# Editing a nanobody against an ABM domain protein

The target, an ABM domain-containing protein from Alphaproteobacteria: MIIITGKAVIEEKDREAFHPVALRQVTLSRTEPGCLTYGCYEDALERGTFLFYEEWKDQAAVDFHFQQTYCHEFMEAAGRLSSTKPVVTIRQVTGTETLG

The starting binder, a 126-residue nanobody: DVQLVESGGGLVQAGGSLRLSCAASGFTFDDSNMYWGRQAPGKGREWVSGITWDGSNIAYASSVKGRFTISRDNAKNTLYLQMNNLKPEDTALYYCVKAVLNDDDLSYLGFIIGYWGQGTQVTVSS

Predicted starting complex, target first:
Amino acid sequence: MIIITGKAVIEEKDREAFHPVALRQVTLSRTEPGCLTYGCYEDALERGTFLFYEEWKDQAAVDFHFQQTYCHEFMEAAGRLSSTKPVVTIRQVTGTETLG
Amino acid sequence: DVQLVESGGGLVQAGGSLRLSCAASGFTFDDSNMYWGRQAPGKGREWVSGITWDGSNIAYASSVKGRFTISRDNAKNTLYLQMNNLKPEDTALYYCVKAVLNDDDLSYLGFIIGYWGQGTQVTVSS
Repeated sequence: MIIITGKAVIEEKDREAFHPVALRQVTLSRTEPGCLTYGCYEDALERGTFLFYEEWKDQAAVDFHFQQTYCHEFMEAAGRLSSTKPVVTIRQVTGTETLG
Repeated sequence: DVQLVESGGGLVQAGGSLRLSCAASGFTFDDSNMYWGRQAPGKGREWVSGITWDGSNIAYASSVKGRFTISRDNAKNTLYLQMNNLKPEDTALYYCVKAVLNDDDLSYLGFIIGYWGQGTQVTVSS
């Protein structure tokens, strides 16, 4: 299992433009067979700071996802709309323990 | 639309040299970090080399360092890879890659997310 996080900071003037961009990315990503989880979340204390949280089955699923035209379009749009350089991190999961 | 056209591949004996070229169009070339990647049959994508948009920073995979040289000509919108002392393990389809998000560290992540061309085949015979 692979975890991907993406962080972007969207100024108030750009929020209306950002919403459909984020919605399209989340909606289409969730249709991919290799996608286990995909969500977009705003920081509770830092308005305009958005986190994309993603879980993927394996590397093949991640590679397929990054080849999609809609993903390239999303990354370009998020790059234009973010006031800071977006940060994307990939983590390999070697184990999982769940409480609850 | 981003267009990346690789050329210069071919069949070469071990110890030989090749120079790959990538003609770029459909974007502002001198605003984008660029990479060379490769893929052998049945293998994953391999980061080979990267160069920043202005050429100020260059990185190589340890397997090619000292043998391969990346360069760019921003006036001609062209990316190059000079490959010297070629080995059979260098046999692969070589791809030109345009960054979607620039990364001064020229990381594997910036490379794998990018726009990939169709590739040019390099075959090194012993």

The target's site combines helical residues (Q59, V62, D63, F66, Q67, H72, M75, E76, G79), loop residues K85 and P86, and a stretch of strand (V88, T89, I90). Numbering runs sequentially along each chain and follows no antibody scheme.

All structures and binding changes here come from a model's predictions, not from measurement. Each round makes a swap in the nanobody's CDR3 loop and compares it with the parent, the best design so far. At the outset, the model cannot place the nanobody on the target with confidence.

## Round 1: Y115→E

Y115→E is predicted to be tolerated, with no gain. An acid replaces an aromatic ring, but neither version docks reliably, so there are no contacts to compare. The parent stays.

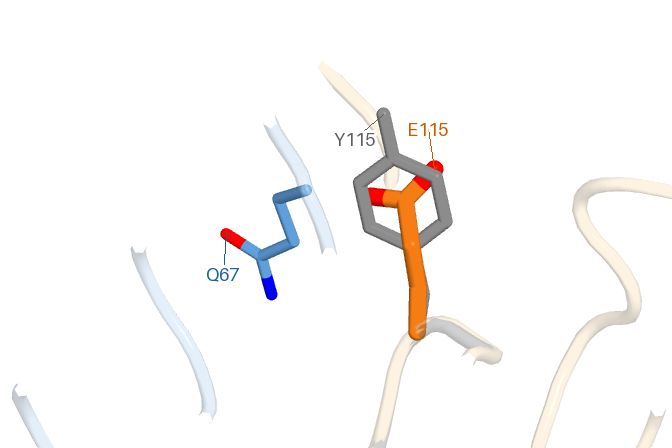
Y115→E near target Q67, with the old binder laid onto the new pose, the old side chain gray, the new one orange and target residues blue. Throughout, dashed lines are the polar contacts of just the one model drawn; the text follows the consensus of the predictions, so the two can differ.

## Round 2: L109→N

L109→N comes out behind in the prediction and is dropped. Asparagine is about leucine's size but polar, so the loss of a hydrophobic side chain may matter. With both poses uncertain, that remains a guess.

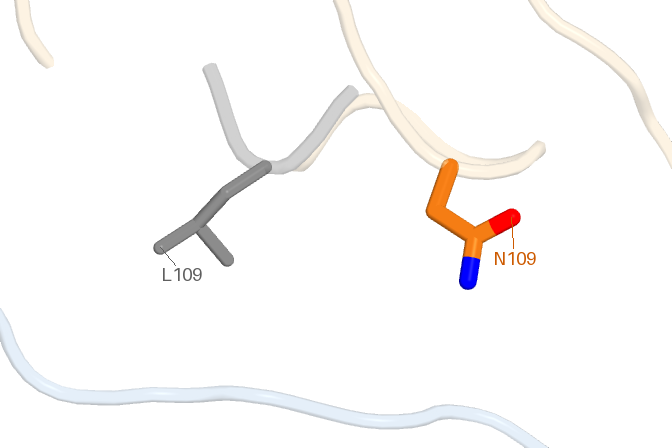
L109→N, with the old binder laid onto the new pose and no target residue close enough to draw.

## Round 3: L109→Q

L109→Q is predicted to weaken binding. The longer amide also leaves the placement unresolved, though both substitutions hint that this position prefers leucine to a polar group. L109 stays.

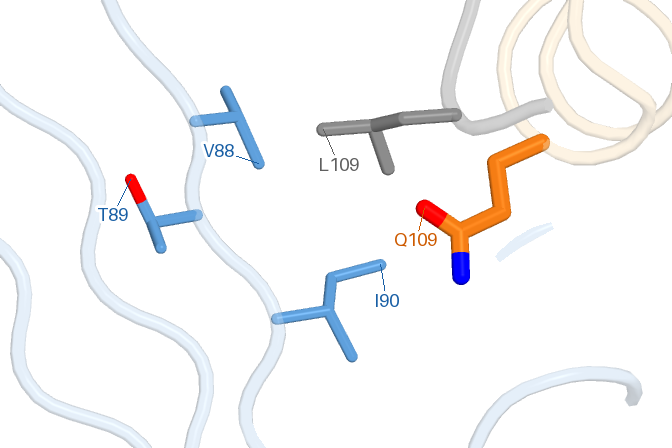
L109→Q with target V88, T89 and I90.

## Round 4: G114→Y

The prediction puts G114→Y behind the parent. Tyrosine adds bulk and restricts a backbone that glycine leaves flexible. Either could hurt, but no dependable pose exists to tell which. Glycine is kept.

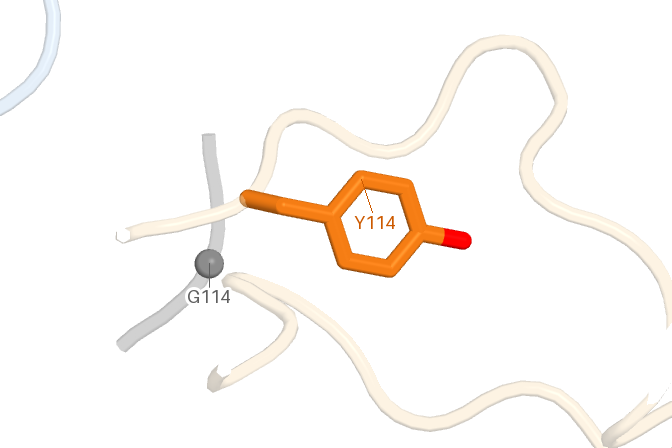
G114→Y, with no target residue close enough to draw.

## Round 5: L101→D

L101→D is predicted to be damaging and is discarded. A short, charged side chain replaces a hydrophobic one, which would be costly if the position needs to be buried. Docking remains too uncertain to check.

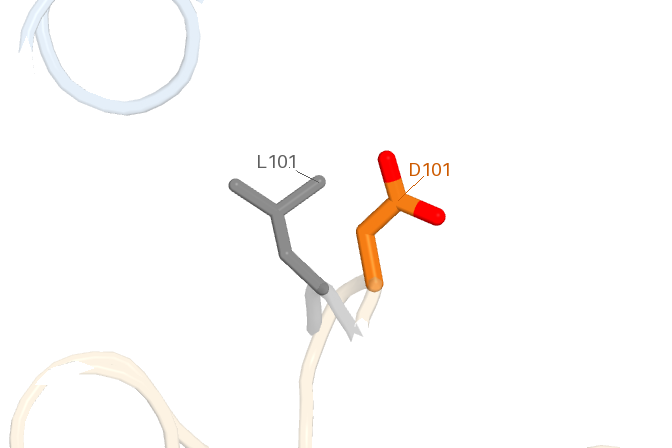
L101→D, with the old binder laid onto the new pose and no target residue close enough to draw.

## Round 6: F111→A

F111→A comes out ahead in the prediction and becomes the parent. The nanobody now takes a defined position on the target, yet A111 itself makes no consistent contact, so its interactions do not explain the gain. Perhaps the phenylalanine ring was obstructing the approach or holding CDR3 in an unsuitable shape.

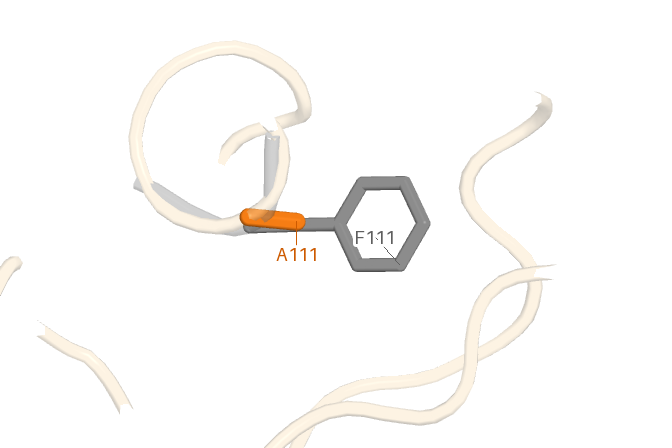
F111→A, with no target residue close enough to draw.

## Round 7: L109→W

L109→W is predicted to weaken binding. In the parent, leucine rests against target V88 and I90, whereas tryptophan keeps I90 and loses V88. Since asparagine and glutamine also fell behind, this strand surface seems to favor a side chain that is both hydrophobic and moderate in size. Leucine is retained.

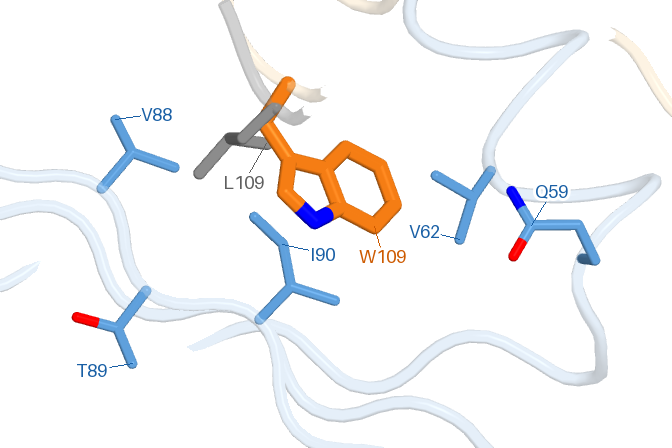
L109→W with target Q59, V62, V88, T89 and I90.

## Round 8: L101→W

L101→W is predicted to strengthen binding. Leucine only grazes target M75, G79 and P86. Tryptophan lies against M75, P86 and V88, and forms a hydrogen bond to the M75 backbone. Elsewhere, binder K98 gains a salt bridge to target E76.

The indole appears to fill a space that leucine leaves loose, while its NH offers a hydrogen bond donor. Such nonpolar surroundings would also account for aspartate's poor showing. W101 joins A111 in the parent.

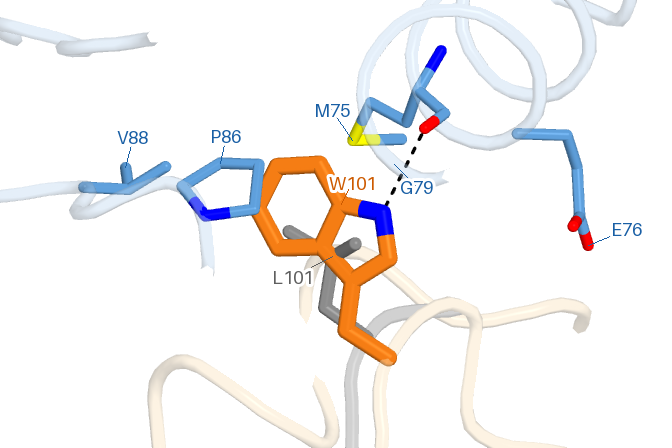
L101→W with target M75, E76, G79, P86 and V88.

## Round 9: K98→L

K98→L comes out far behind in the prediction. Leucine cannot make lysine's salt bridge to target E76, and the model loses confidence in the whole complex. The missing charge is a plausible cause, although a change at the base of CDR3 could also disturb the loop's shape. K98 stays.

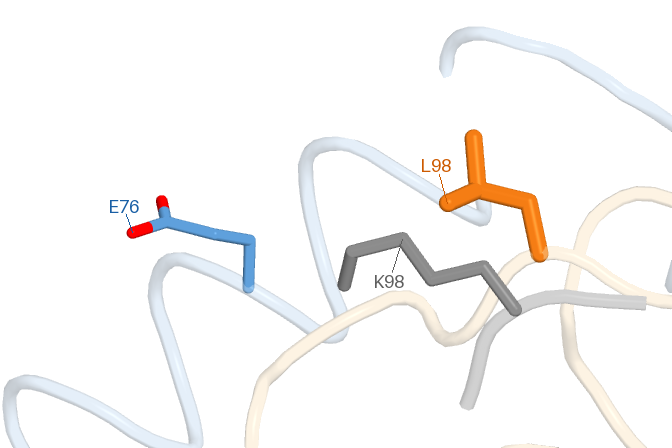
K98→L with target E76.

## Round 10: V100→W

V100→W is predicted to be severely damaging and is dropped. Valine fits against target M75 and E76; with tryptophan, no reliable docking remains. The position probably lies too close to the helix for a large ring, even though its neighbor at 101 accommodates one.

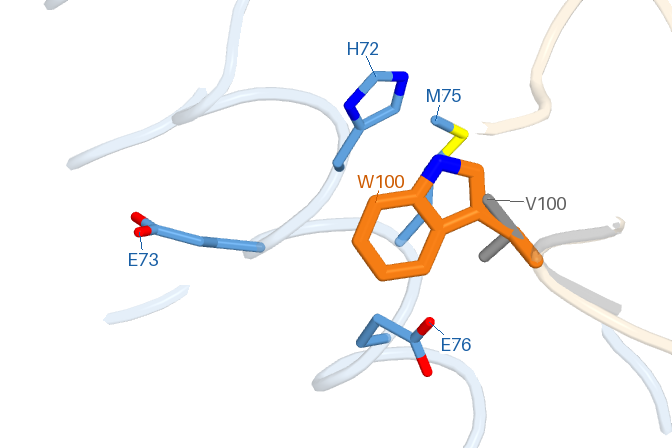
V100→W, with the variant laid onto the earlier design's pose beside target H72, E73, M75 and E76.

## Round 11: I113→M

I113→M is predicted to be advantageous and is carried forward. Isoleucine contacts target F66 and M75. Methionine keeps both and also reaches V88, probably because its longer, unbranched chain can extend across the hydrophobic surface from helix to strand.

The salt bridge between binder K98 and target E76 disappears in this model. That bridge is therefore not required for a favorable prediction, and it may not be the whole explanation for round 9.

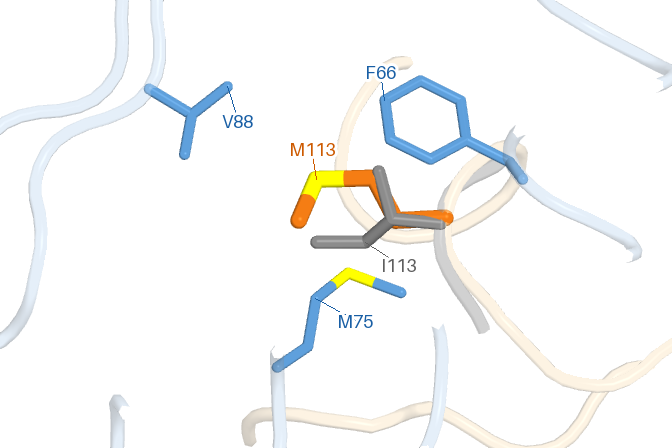
I113→M with target F66, M75 and V88.

## Round 12: Y115→H

Y115→H is predicted to weaken binding sharply. Tyrosine leans against target H72 and hydrogen bonds to E76, while the histidine variant has no trustworthy pose. The shorter side chain may be unable to serve both partners. Glutamate was tolerated here in round 1, but that parent had no settled interface to lose. Y115 is kept.

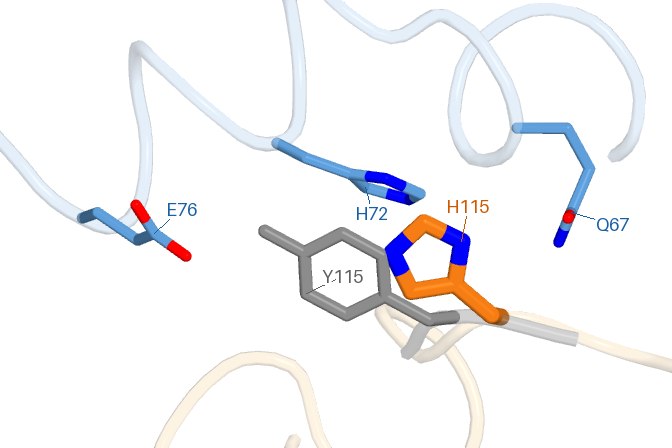
Y115→H with target Q67, H72 and E76.

## Round 13: I112→R

I112→R comes out level with the parent in the prediction. Isoleucine's contact with target F66 gives way to arginine's contact with Q59, a salt bridge to D63 and a backbone hydrogen bond to Q67. Binder L109 now meets F66, and the backbones of M113 and G114 gain hydrogen bonds to target H72 and Q67, respectively.

These additions bring no net benefit, possibly because exposed polar bonds do little more than replace bonds to water. The parent is unchanged.

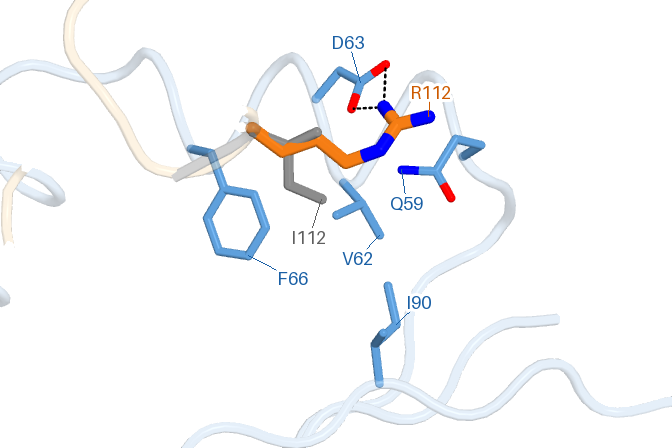
I112→R with target Q59, V62, D63, F66 and I90.

## Round 14: D105→E

The prediction treats D105→E as neutral. The swap preserves the charge and lengthens the side chain by one carbon. Neither acid engages the target consistently, so the extra reach has no evident use, and D105 remains.

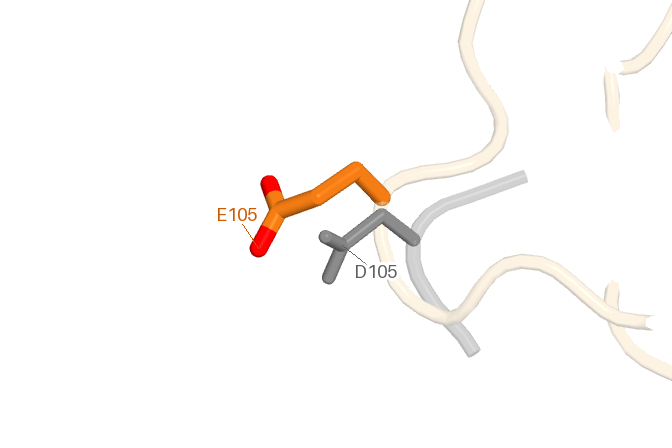
D105→E, with no target residue close enough to draw.

## Round 15: I112→S

I112→S is predicted to be tolerated, without improving on the parent. Serine gives up target F66 and makes a backbone hydrogen bond to Q67. As with arginine, binder L109 picks up F66 and the M113 backbone bonds to target H72. Neighboring residues seem to compensate, which may explain why such different side chains fare alike. I112 stays.

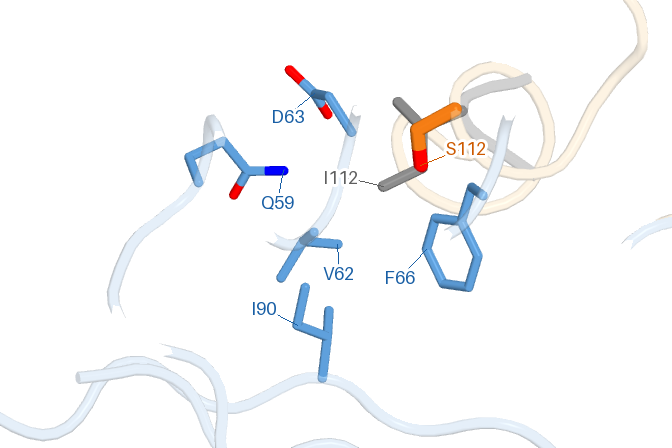
I112→S with target Q59, V62, D63, F66 and I90.

## Round 16: M113→P

M113→P falls far behind in the prediction and is discarded. Proline still touches target F66 and M75 and adds a backbone hydrogen bond to H72, but it misses V88. Binder L109 loses V88 too.

Isoleucine also missed V88 and trailed methionine, suggesting that reach matters here. Proline's rigid ring may do further harm by reshaping the loop.

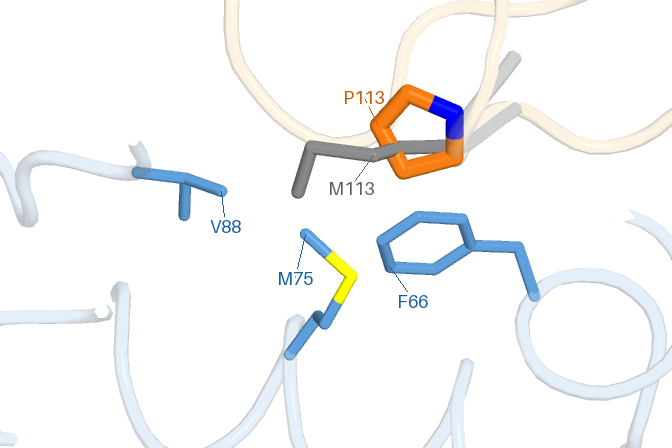
M113→P with target F66, M75 and V88.

## Round 17: Y108→P

Y108→P leaves predicted binding about the same. Tyrosine only brushes target Q59, and proline has no persistent contact, so little is lost. This peripheral position apparently accepts a constrained backbone. The parent is retained.

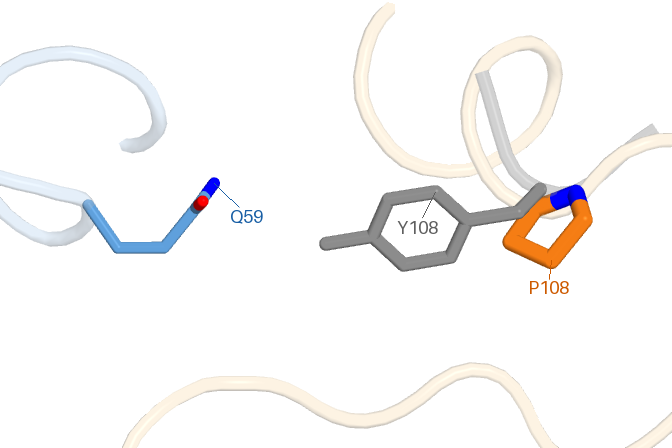
Y108→P with target Q59.

## The resulting design

The best design is the one from round 11, carrying L101→W/F111→A/I113→M. It comes out far ahead of the start in the prediction, with a confidently modelled interface.

Its sequence: DVQLVESGGGLVQAGGSLRLSCAASGFTFDDSNMYWGRQAPGKGREWVSGITWDGSNIAYASSVKGRFTISRDNAKNTLYLQMNNLKPEDTALYYCVKAVWNDDDLSYLGAIMGYWGQGTQVTVSS

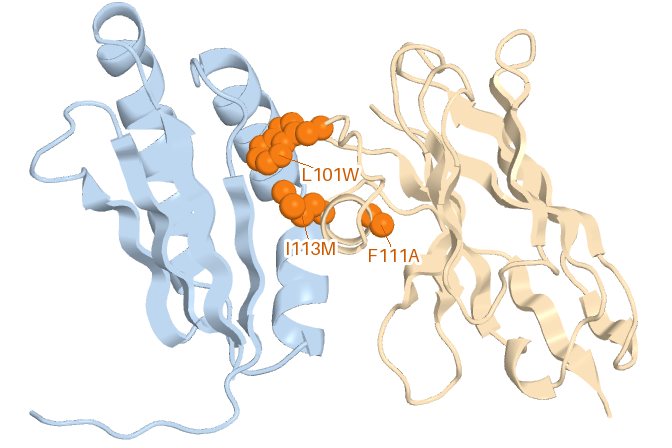
The whole final complex, with the target pale blue, the binder pale orange and side chains that differ from the start as orange spheres.

## What this target wants

The predictions favor a CDR3 that covers the hydrophobic surface formed by target F66, M75, P86, V88 and I90. Binder W101, L109 and M113 converge on V88, each with a different shape. Position 101 suits a large ring that can also hydrogen bond to the M75 backbone. Position 109 suits a medium aliphatic chain along V88, T89 and I90, and 113 suits a long, flexible one spanning F66, M75 and V88.

Along the helix, the predictions favor compact V100 against target M75 and E76, and Y115 engaging H72 and E76. Binder G114 adds a backbone hydrogen bond to H72, while framework R45, never varied, rests against target Q67. Alanine is preferred to phenylalanine at 111 and lysine to leucine at 98, although neither has a steady target contact in the final model.

The swaps to avoid, by these predictions, are amides or tryptophan at 109, aspartate at 101, large rings at 100 or 114, proline at 113 and histidine at 115. Positions 105, 108 and 112 accept the changes tried, but even a new salt bridge at 112 brings no predicted gain.